Side-chain requirements of a nanobody designed against a bacterial nucleotidyl transferase domain

The target is a bacterial polymerase nucleotidyl transferase domain-containing protein, or one domain of it: MGEDVVQVMVERIVRQFRPVRIILFGSRARGEAGRWSDVDLLVVLPEVRDKRQAMVEILRALSDLPVCKDVVVTTPEEIARRGHLMGDILRAALREGKVIYQRGVELEGG

The starting binder is a nanobody (VHH): QVQLVETGGGLVQPGGSLRLSCTASGFTSNIYFVTWYRQAPGKQRELVAVIQLLVNERNYTDSVRGRFTISRDNTKNMVYLQMNSLKPEDTAVYYCNVNGTNSWGQGTQVTVSS

Structure prediction before any mutation:
């Protein structure tokens, strides 16, 4: 039941926004979550003109789902540029999160 | 402790078929995607196939497309790699990987030889 919500979210995001990667972070990634816990997602899109607008569009696509959601949008270019910065929420999500969808296969470990 | 077990390898003639199995245990979280890799002696480990379980999407490296099929048995929590039309170039140790982790099993040897 809780896994069905995450699956629905991933299916919709993949179908509508065609991300490179989706990373689950926060309490659900740490294994601390119950069924009603927030779903925190980092959505990596190939390109983004306006991150805020992309975030809003993703949240709107998920708005009927009965769970609190937090969506952070990024790109591979931004990860390369900013992913190493201490204290950044992007870095925390990349460090602590679990990859739950990846288009193209990563070949290097880690 | 995550434990991965690959089975189903063996010796087969060119043109033959094998089905590899990947069983994962010790996970504390859900399985989201499974990747098959292979490594021939003296070469780097290379991608063969991936299945994305949440969206039922499959991708393959070009050299195996059309010959190999990755699939999941929903009733047994197992992932398979069906390998048809095997060639000597497919000879390698095959490994599965779950969720892109740095956890690896011992692999299963596939040898294609006349």
């Amino acid at each position: 039941m809780g896994e069905d919500v995450v699956q629905v979210m991933v299916e919709r995001i993949v179908r509508q926004f065609r991300p490179v990667r989706i990373i689950l972070f926060g309490s659900r990634a740490r294994g601390e979550a119950g069924r009603w816990s927030d779903v925190d997602l980092l959505v990596v899109l190939p390109e983004v003109r306006d991150k805020r607008q992309a975030m809003v569009e993703i949240l709107r696509a998920l708005s009927d789902l009965p769970v609190c959601k937090d969506v952070v949008v990024t790109t591979p270019e931004e990860i390369a540029r900013r992913g190493h910065l201490m204290g950044d929420i992007l870095r925390a999500a990349l460090r602590e999160g679990k990859v739950i969808y990846q288009r193209g296969v990563e070949l290097e470990g880690g | 402790q995550v434990q991965l077990v690959e089975t189903g390898g063996g010796l087969v003639q060119p043109g033959g078929s094998l089905r590899l199995s990947c069983t994962a245990s010790g996970f504390t979280s859900n399985i989201y995607f499974v990747t098959w890799y292979r490594q021939a002696p003296g070469k780097q480990r290379e991608l063969v196939a991936v299945i994305q379980l949440l969206v039922n999407e499959r991708n393959y490296t070009d050299s195996v497309r059309g010959r190999f099929t990755i699939s999941r048995d929903n009733t047994k929590n197992m992932v398979y790699l069906q390998m048809n039309s095997l060639k000597p170039e497919d000879t390698a140790v095959y490994y599965c990987n779950v969720n892109g982790t740095n956890s690896w099993g011992q692999g299963t040897q596939v040898t294609v030889s006349s």

The site combines a target helix bearing Q7, V10 and E11 with a strand running from K98 to Q102. In the binder's CDR1, Y32 and F33 rest against target I100 and V99, respectively. In CDR2, L54 and V55 bridge helix and strand, while Q52 and E57 hydrogen-bond to the strand. Numbering is sequential along each chain and follows no antibody scheme. All structures and outcomes are computed, and none has been tested by experiment.

1. The first variant applies S29W/L54H to the starting binder, the initial working design. S29 grazes target K98, while L54 contacts target I100 and hydrogen-bonds through its backbone to Q7. Predicted binding is weaker. The variant cannot be placed reliably, so contacts do not reveal which substitution is responsible.

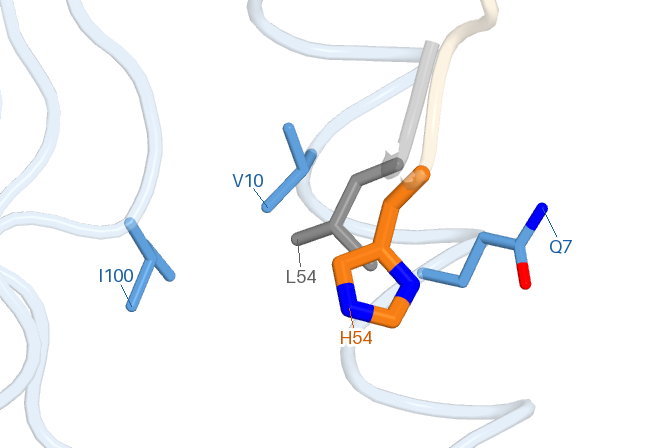
L54H is overlaid on the earlier pose, with the old side chain gray, the new one orange and target Q7, V10 and I100 blue. Here and below, any dashes link polar atoms that lie close in one sampled model; some don't hold up in repeat predictions, and the text doesn't count them.

2. Y32F/F33W/G100P alters the aromatic pair over target I100 and V99, plus a CDR3 glycine with no persistent contact. The modelled interface deteriorates, and no dependable pose emerges. The lost hydroxyl, larger ring and stiffer loop are all possible causes.

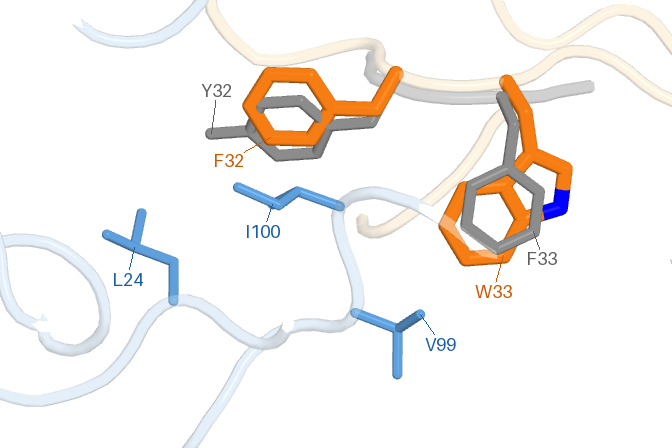
F33W and Y32F are shown with target L24, V99 and I100.

3. Y32W/F33Y enlarges both rings lying against target I100 and V99. Predicted binding is reduced. The binder's placement is uncertain, but keeping both positions aromatic is apparently not enough.

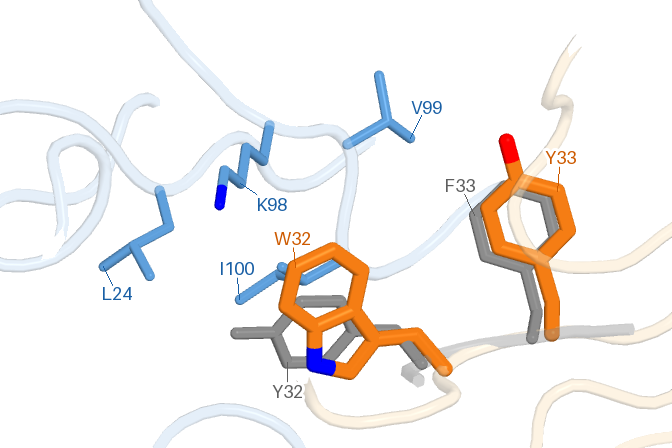
Y32W and F33Y are shown with target L24, K98, V99 and I100.

4. N99Y replaces a CDR3 asparagine that has no lasting contact with the target. Predicted binding is stronger, and this becomes the working design. Y99 lies against target V99, probably covering nonpolar surface that asparagine could not. The pose also shifts: binder Y32 gains target V6 and framework L47 gains target L107, while binder L54 loses its hydrogen bond and V55 leaves target V10.

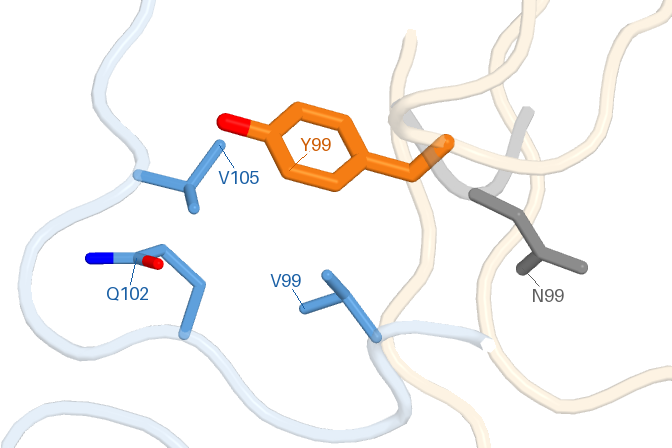
N99Y is shown with target V99, Q102 and V105.

5. N59D/Y99N removes that tyrosine from target V99 and changes CDR2 N59, which hydrogen-bonds to the target V105 backbone and contacts L107. The variant is expected to be a weaker binder. In a shifted pose, D59 only brushes target V105, N99 has no stable partner, and binder F33 loses target Y101 and Q102. The reversion may explain this alone, although aspartate also lacks asparagine's side-chain hydrogen-bond donor.

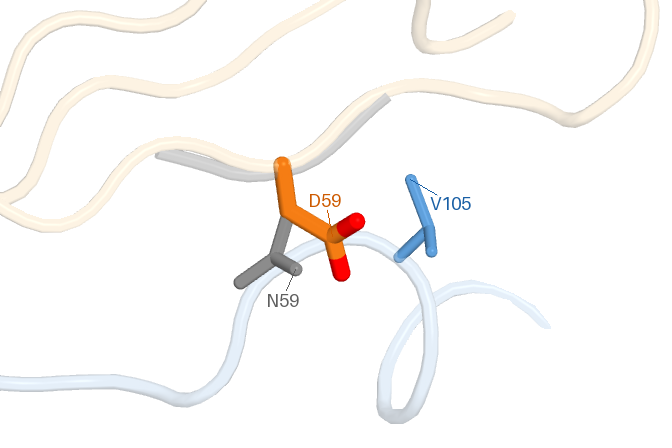
N59D is shown beside target V105, with the old binder overlaid on the new pose.

6. Y32K/F33Y/L54S changes three interface residues. Y32 contacts target V6, L24 and I100; F33 spans target V99 to Q102 and V105; L54 meets target Q7, V10 and I100. Predicted binding is much weaker, with no reliable pose. More polar side chains plausibly suit this largely hydrophobic surface poorly.

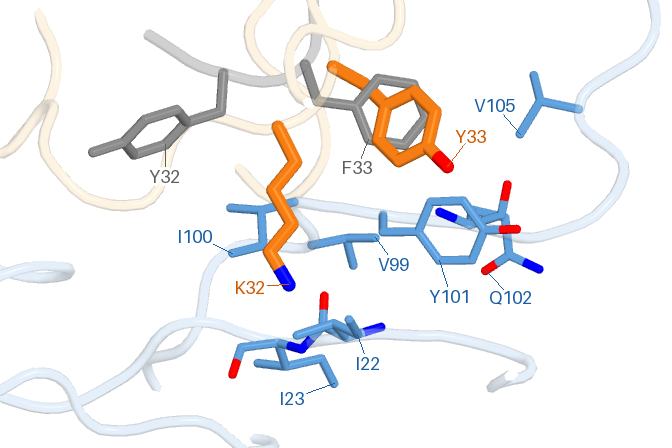
F33Y and Y32K are overlaid on the earlier pose, near target V99 to Q102 and V105.

7. Y32F/F33W/L54F gives the same three residues, which cover the target helix and strand, hydrophobic aromatic replacements. The modelled interface deteriorates sharply. No trustworthy contacts are available, but the result suggests that shape matters as well as hydrophobicity.

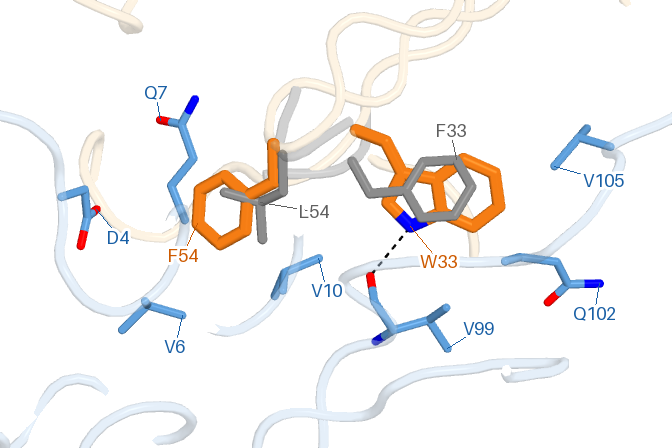
F33W and L54F are shown with target Q7, V10, V99, Q102 and V105.

8. S29N/Y32L changes a serine that skims target K98 and the tyrosine against target V6, L24 and I100. Predicted binding is greatly reduced, and the pose is unresolved. Leucine may fail to replace the tyrosine's flat ring and hydroxyl, though its effect is not isolated.

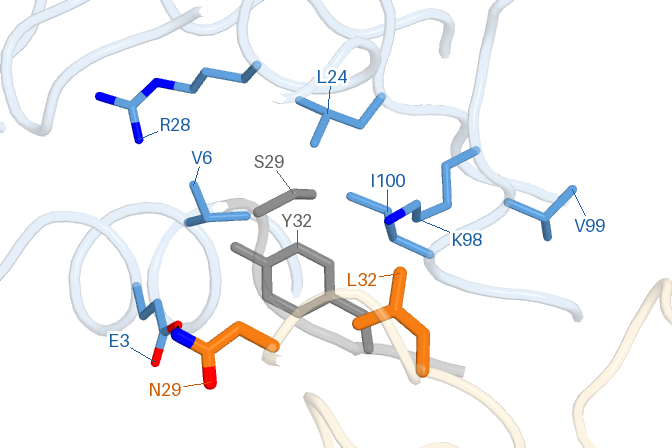
Y32L and S29N are shown with target V6, L24, K98 and I100.

9. T28Q/S29D/L54Q alters T28, which has no consistent contact, S29 at the edge of target K98, and L54 against target Q7, V10 and I100. A far weaker binder is expected. The model settles on no clear placement; a polar amide facing the target's valine and isoleucine is one possible liability.

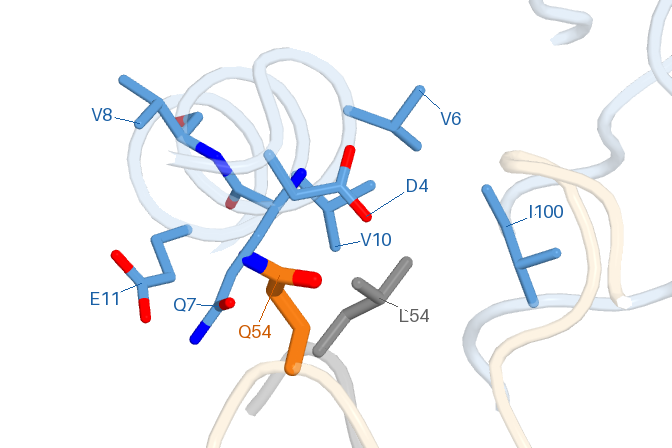
L54Q is overlaid on the earlier pose, near target Q7, V10, E11 and I100.

10. F33I/L54Q/V55N replaces F33 along the target strand, L54 between helix and strand, and V55 against target Y101. Predicted binding is again much weaker, with no credible pose. Making two adjacent hydrophobic CDR2 residues polar may be costly, but the three effects cannot be separated here.

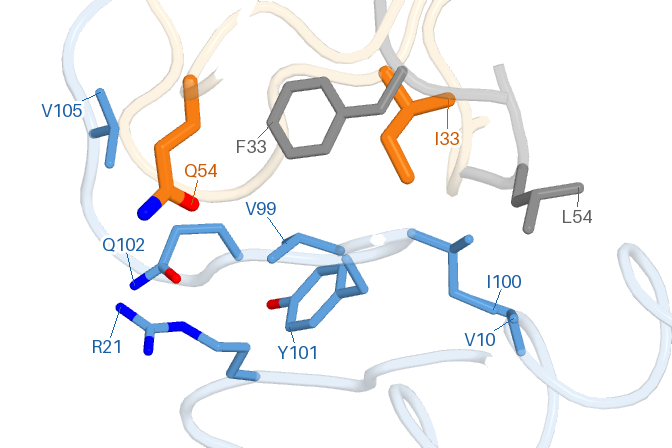
F33I and L54Q are shown with target V10, V99, I100 and Y101.

11. F33I/T101N changes the phenylalanine spanning target V99 to Q102 and V105, and a CDR3 threonine without a regular partner. The modelled interface improves, and both substitutions are carried forward. I33 keeps target V99, I100 and Y101, binder N101 remains unengaged, and binder Y32 loses target V6. The contacts do not explain the gain, but it suggests that the CDR2 substitutions drove the preceding result.

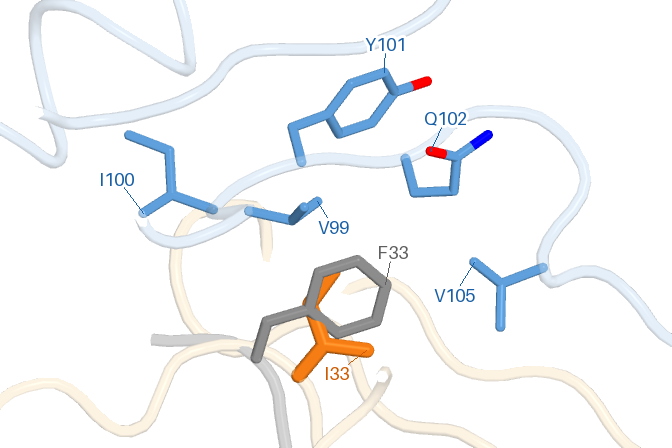
F33I is shown with target V99 to Q102 and V105.

12. Y32R replaces a tyrosine that now hydrogen-bonds to target E3 and rests against I100. Predicted binding is sharply reduced. R32 retains target I100 but not the bond to E3, despite their opposite charges. A flexible, charged chain probably cannot reproduce the fit of a rigid ring bearing a hydroxyl.

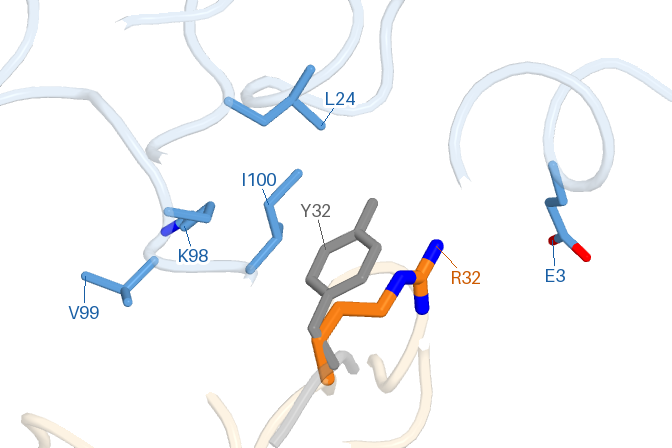
Y32R is shown with target E3, L24, K98, V99 and I100.

13. S29G/N30G/L53M changes three peripheral residues: S29 and L53 currently lack stable contacts, and N30 grazes target E3 and K98. Predicted binding is improved, giving a new working design. G29 lightly touches target L24, R28 to G31 and K98, while G30 brushes target K98 and M53 target Q7. The backbone of binder T28 gains a hydrogen bond to target K98. The glycines may let CDR1 settle closer, although no substitution is tested alone.

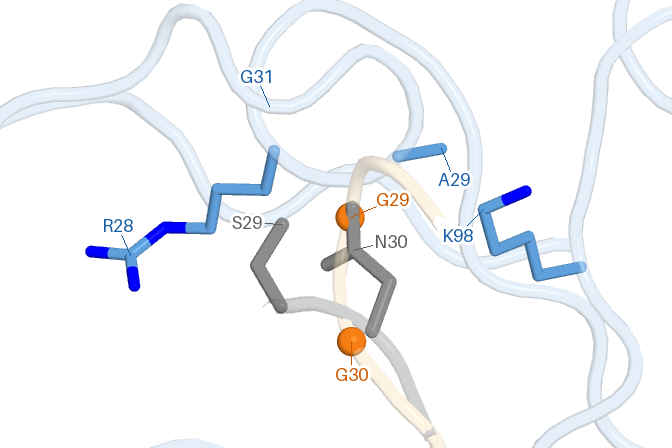
S29G and N30G are shown with target R28, A29, G31 and K98, with the old binder overlaid on the new pose.

14. L54G removes the side chain that meets target Q7, V10 and I100. The variant is expected to be a much weaker binder and cannot be positioned with confidence. This single substitution suggests that leucine anchors CDR2 between helix and strand, though added backbone flexibility may also contribute.

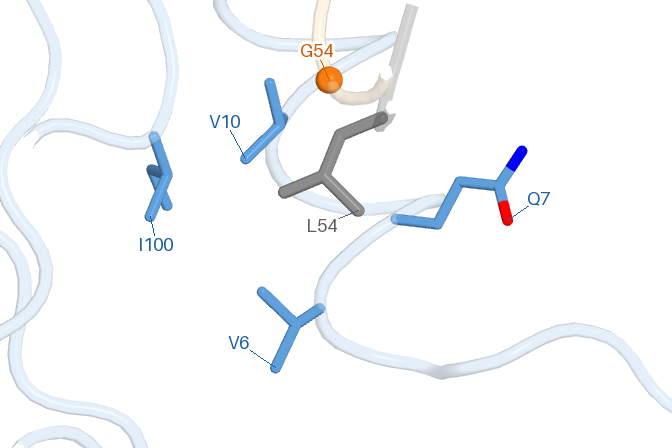
L54G is overlaid on the earlier pose, near target V6, Q7, V10 and I100.

15. T28V exchanges a hydroxyl for a methyl on the residue whose backbone bonds to target K98. Predicted binding is essentially unchanged, and the working design keeps threonine. V28 preserves the bond and adds contact with target R30. A backbone interaction presumably tolerates a side chain of similar shape.

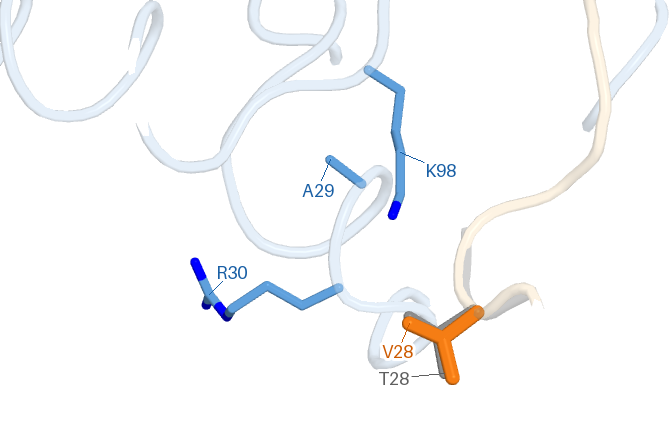
T28V is shown with target A29, R30 and K98.

16. T28N/G29T/L54Q alters that same threonine, the glycine skimming target R28 to G31, and the leucine against target Q7, V10 and I100. The modelled interface deteriorates markedly. N28 loses the bond to target K98 and only grazes G31, T29 makes glancing contacts, and Q54 keeps the target helix but loses I100. Both loops appear to loosen their hold on the strand.

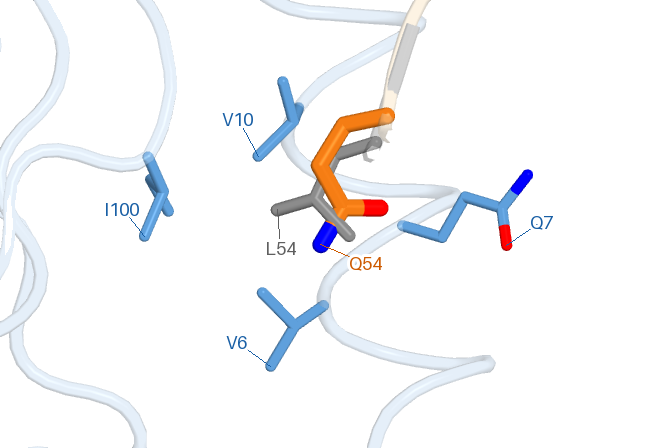
L54Q is shown with target V6, Q7, V10 and I100.

17. G30Y/L54F/V55A changes G30, which brushes target K98, the bridging L54, and V55, which contacts target E11 and Y101. Predicted binding is far weaker. Y30 meets target L24, R28, A29 and G31 and bonds to the R28 backbone, while F54 adds target E3 and V6. However, A55 loses target E11, and binder T28 loses its bond to target K98. The added bulk may displace interactions worth more than those it creates.

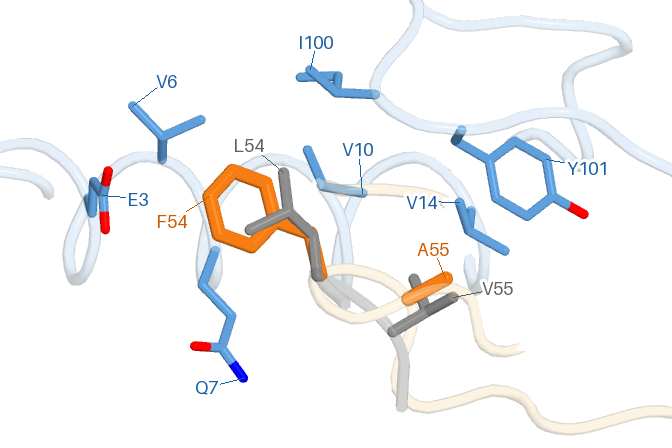
L54F and V55A are shown with target E3, V6, Q7, V10, I100 and Y101.

The best design is variant 13, which carries S29G/N30G/F33I/L53M/N99Y/T101N. Its interface is confidently modelled, and its predicted binding is far stronger than that of the starting binder.

Its sequence is: QVQLVETGGGLVQPGGSLRLSCTASGFTGGIYIVTWYRQAPGKQRELVAVIQMLVNERNYTDSVRGRFTISRDNTKNMVYLQMNSLKPEDTAVYYCNVYGNNSWGQGTQVTVSS

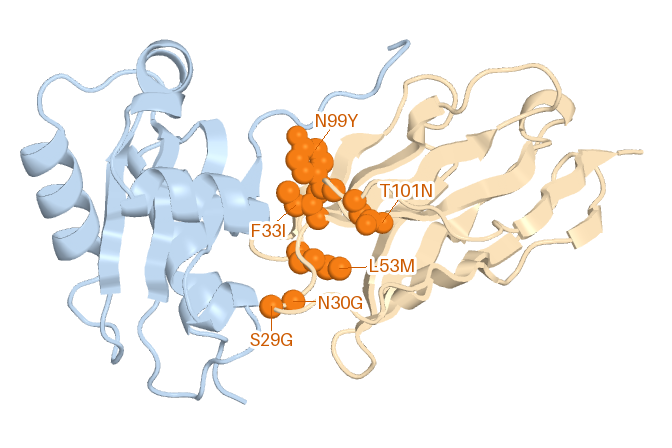
The final complex shows the target in pale blue, the binder in pale orange and the side chains that differ from the start as orange spheres.

The predictions favor a binder that covers the target strand and neighboring helix with closely fitted, mostly hydrophobic side chains. The clearest preferences are leucine at binder position 54, against target Q7, V10 and I100, and tyrosine at 32, against target L24 and I100. Every variant replacing either fares worse, although only L54G and Y32R are isolated. Tyrosine at 99, against target V99, Q102 and V105, provides the one gain traceable to a single substitution.

Around this core, binder I33 contacts target I100 and Y101, V55 contacts target E11 and Y101, and Q52 bonds to the target Q102 backbone. Binder V50 reaches target V105, and framework L47 and T61 reach target L107. Glycines at 29 and 30, introduced with M53, accompany the backbone bond from position 28 to target K98, which threonine and valine both support. The predictions disfavor arginine at 32, glycine at 54, and the tested combinations that put polar or aromatic residues at 54 or bulky ones at 29 or 30, even when these add contacts.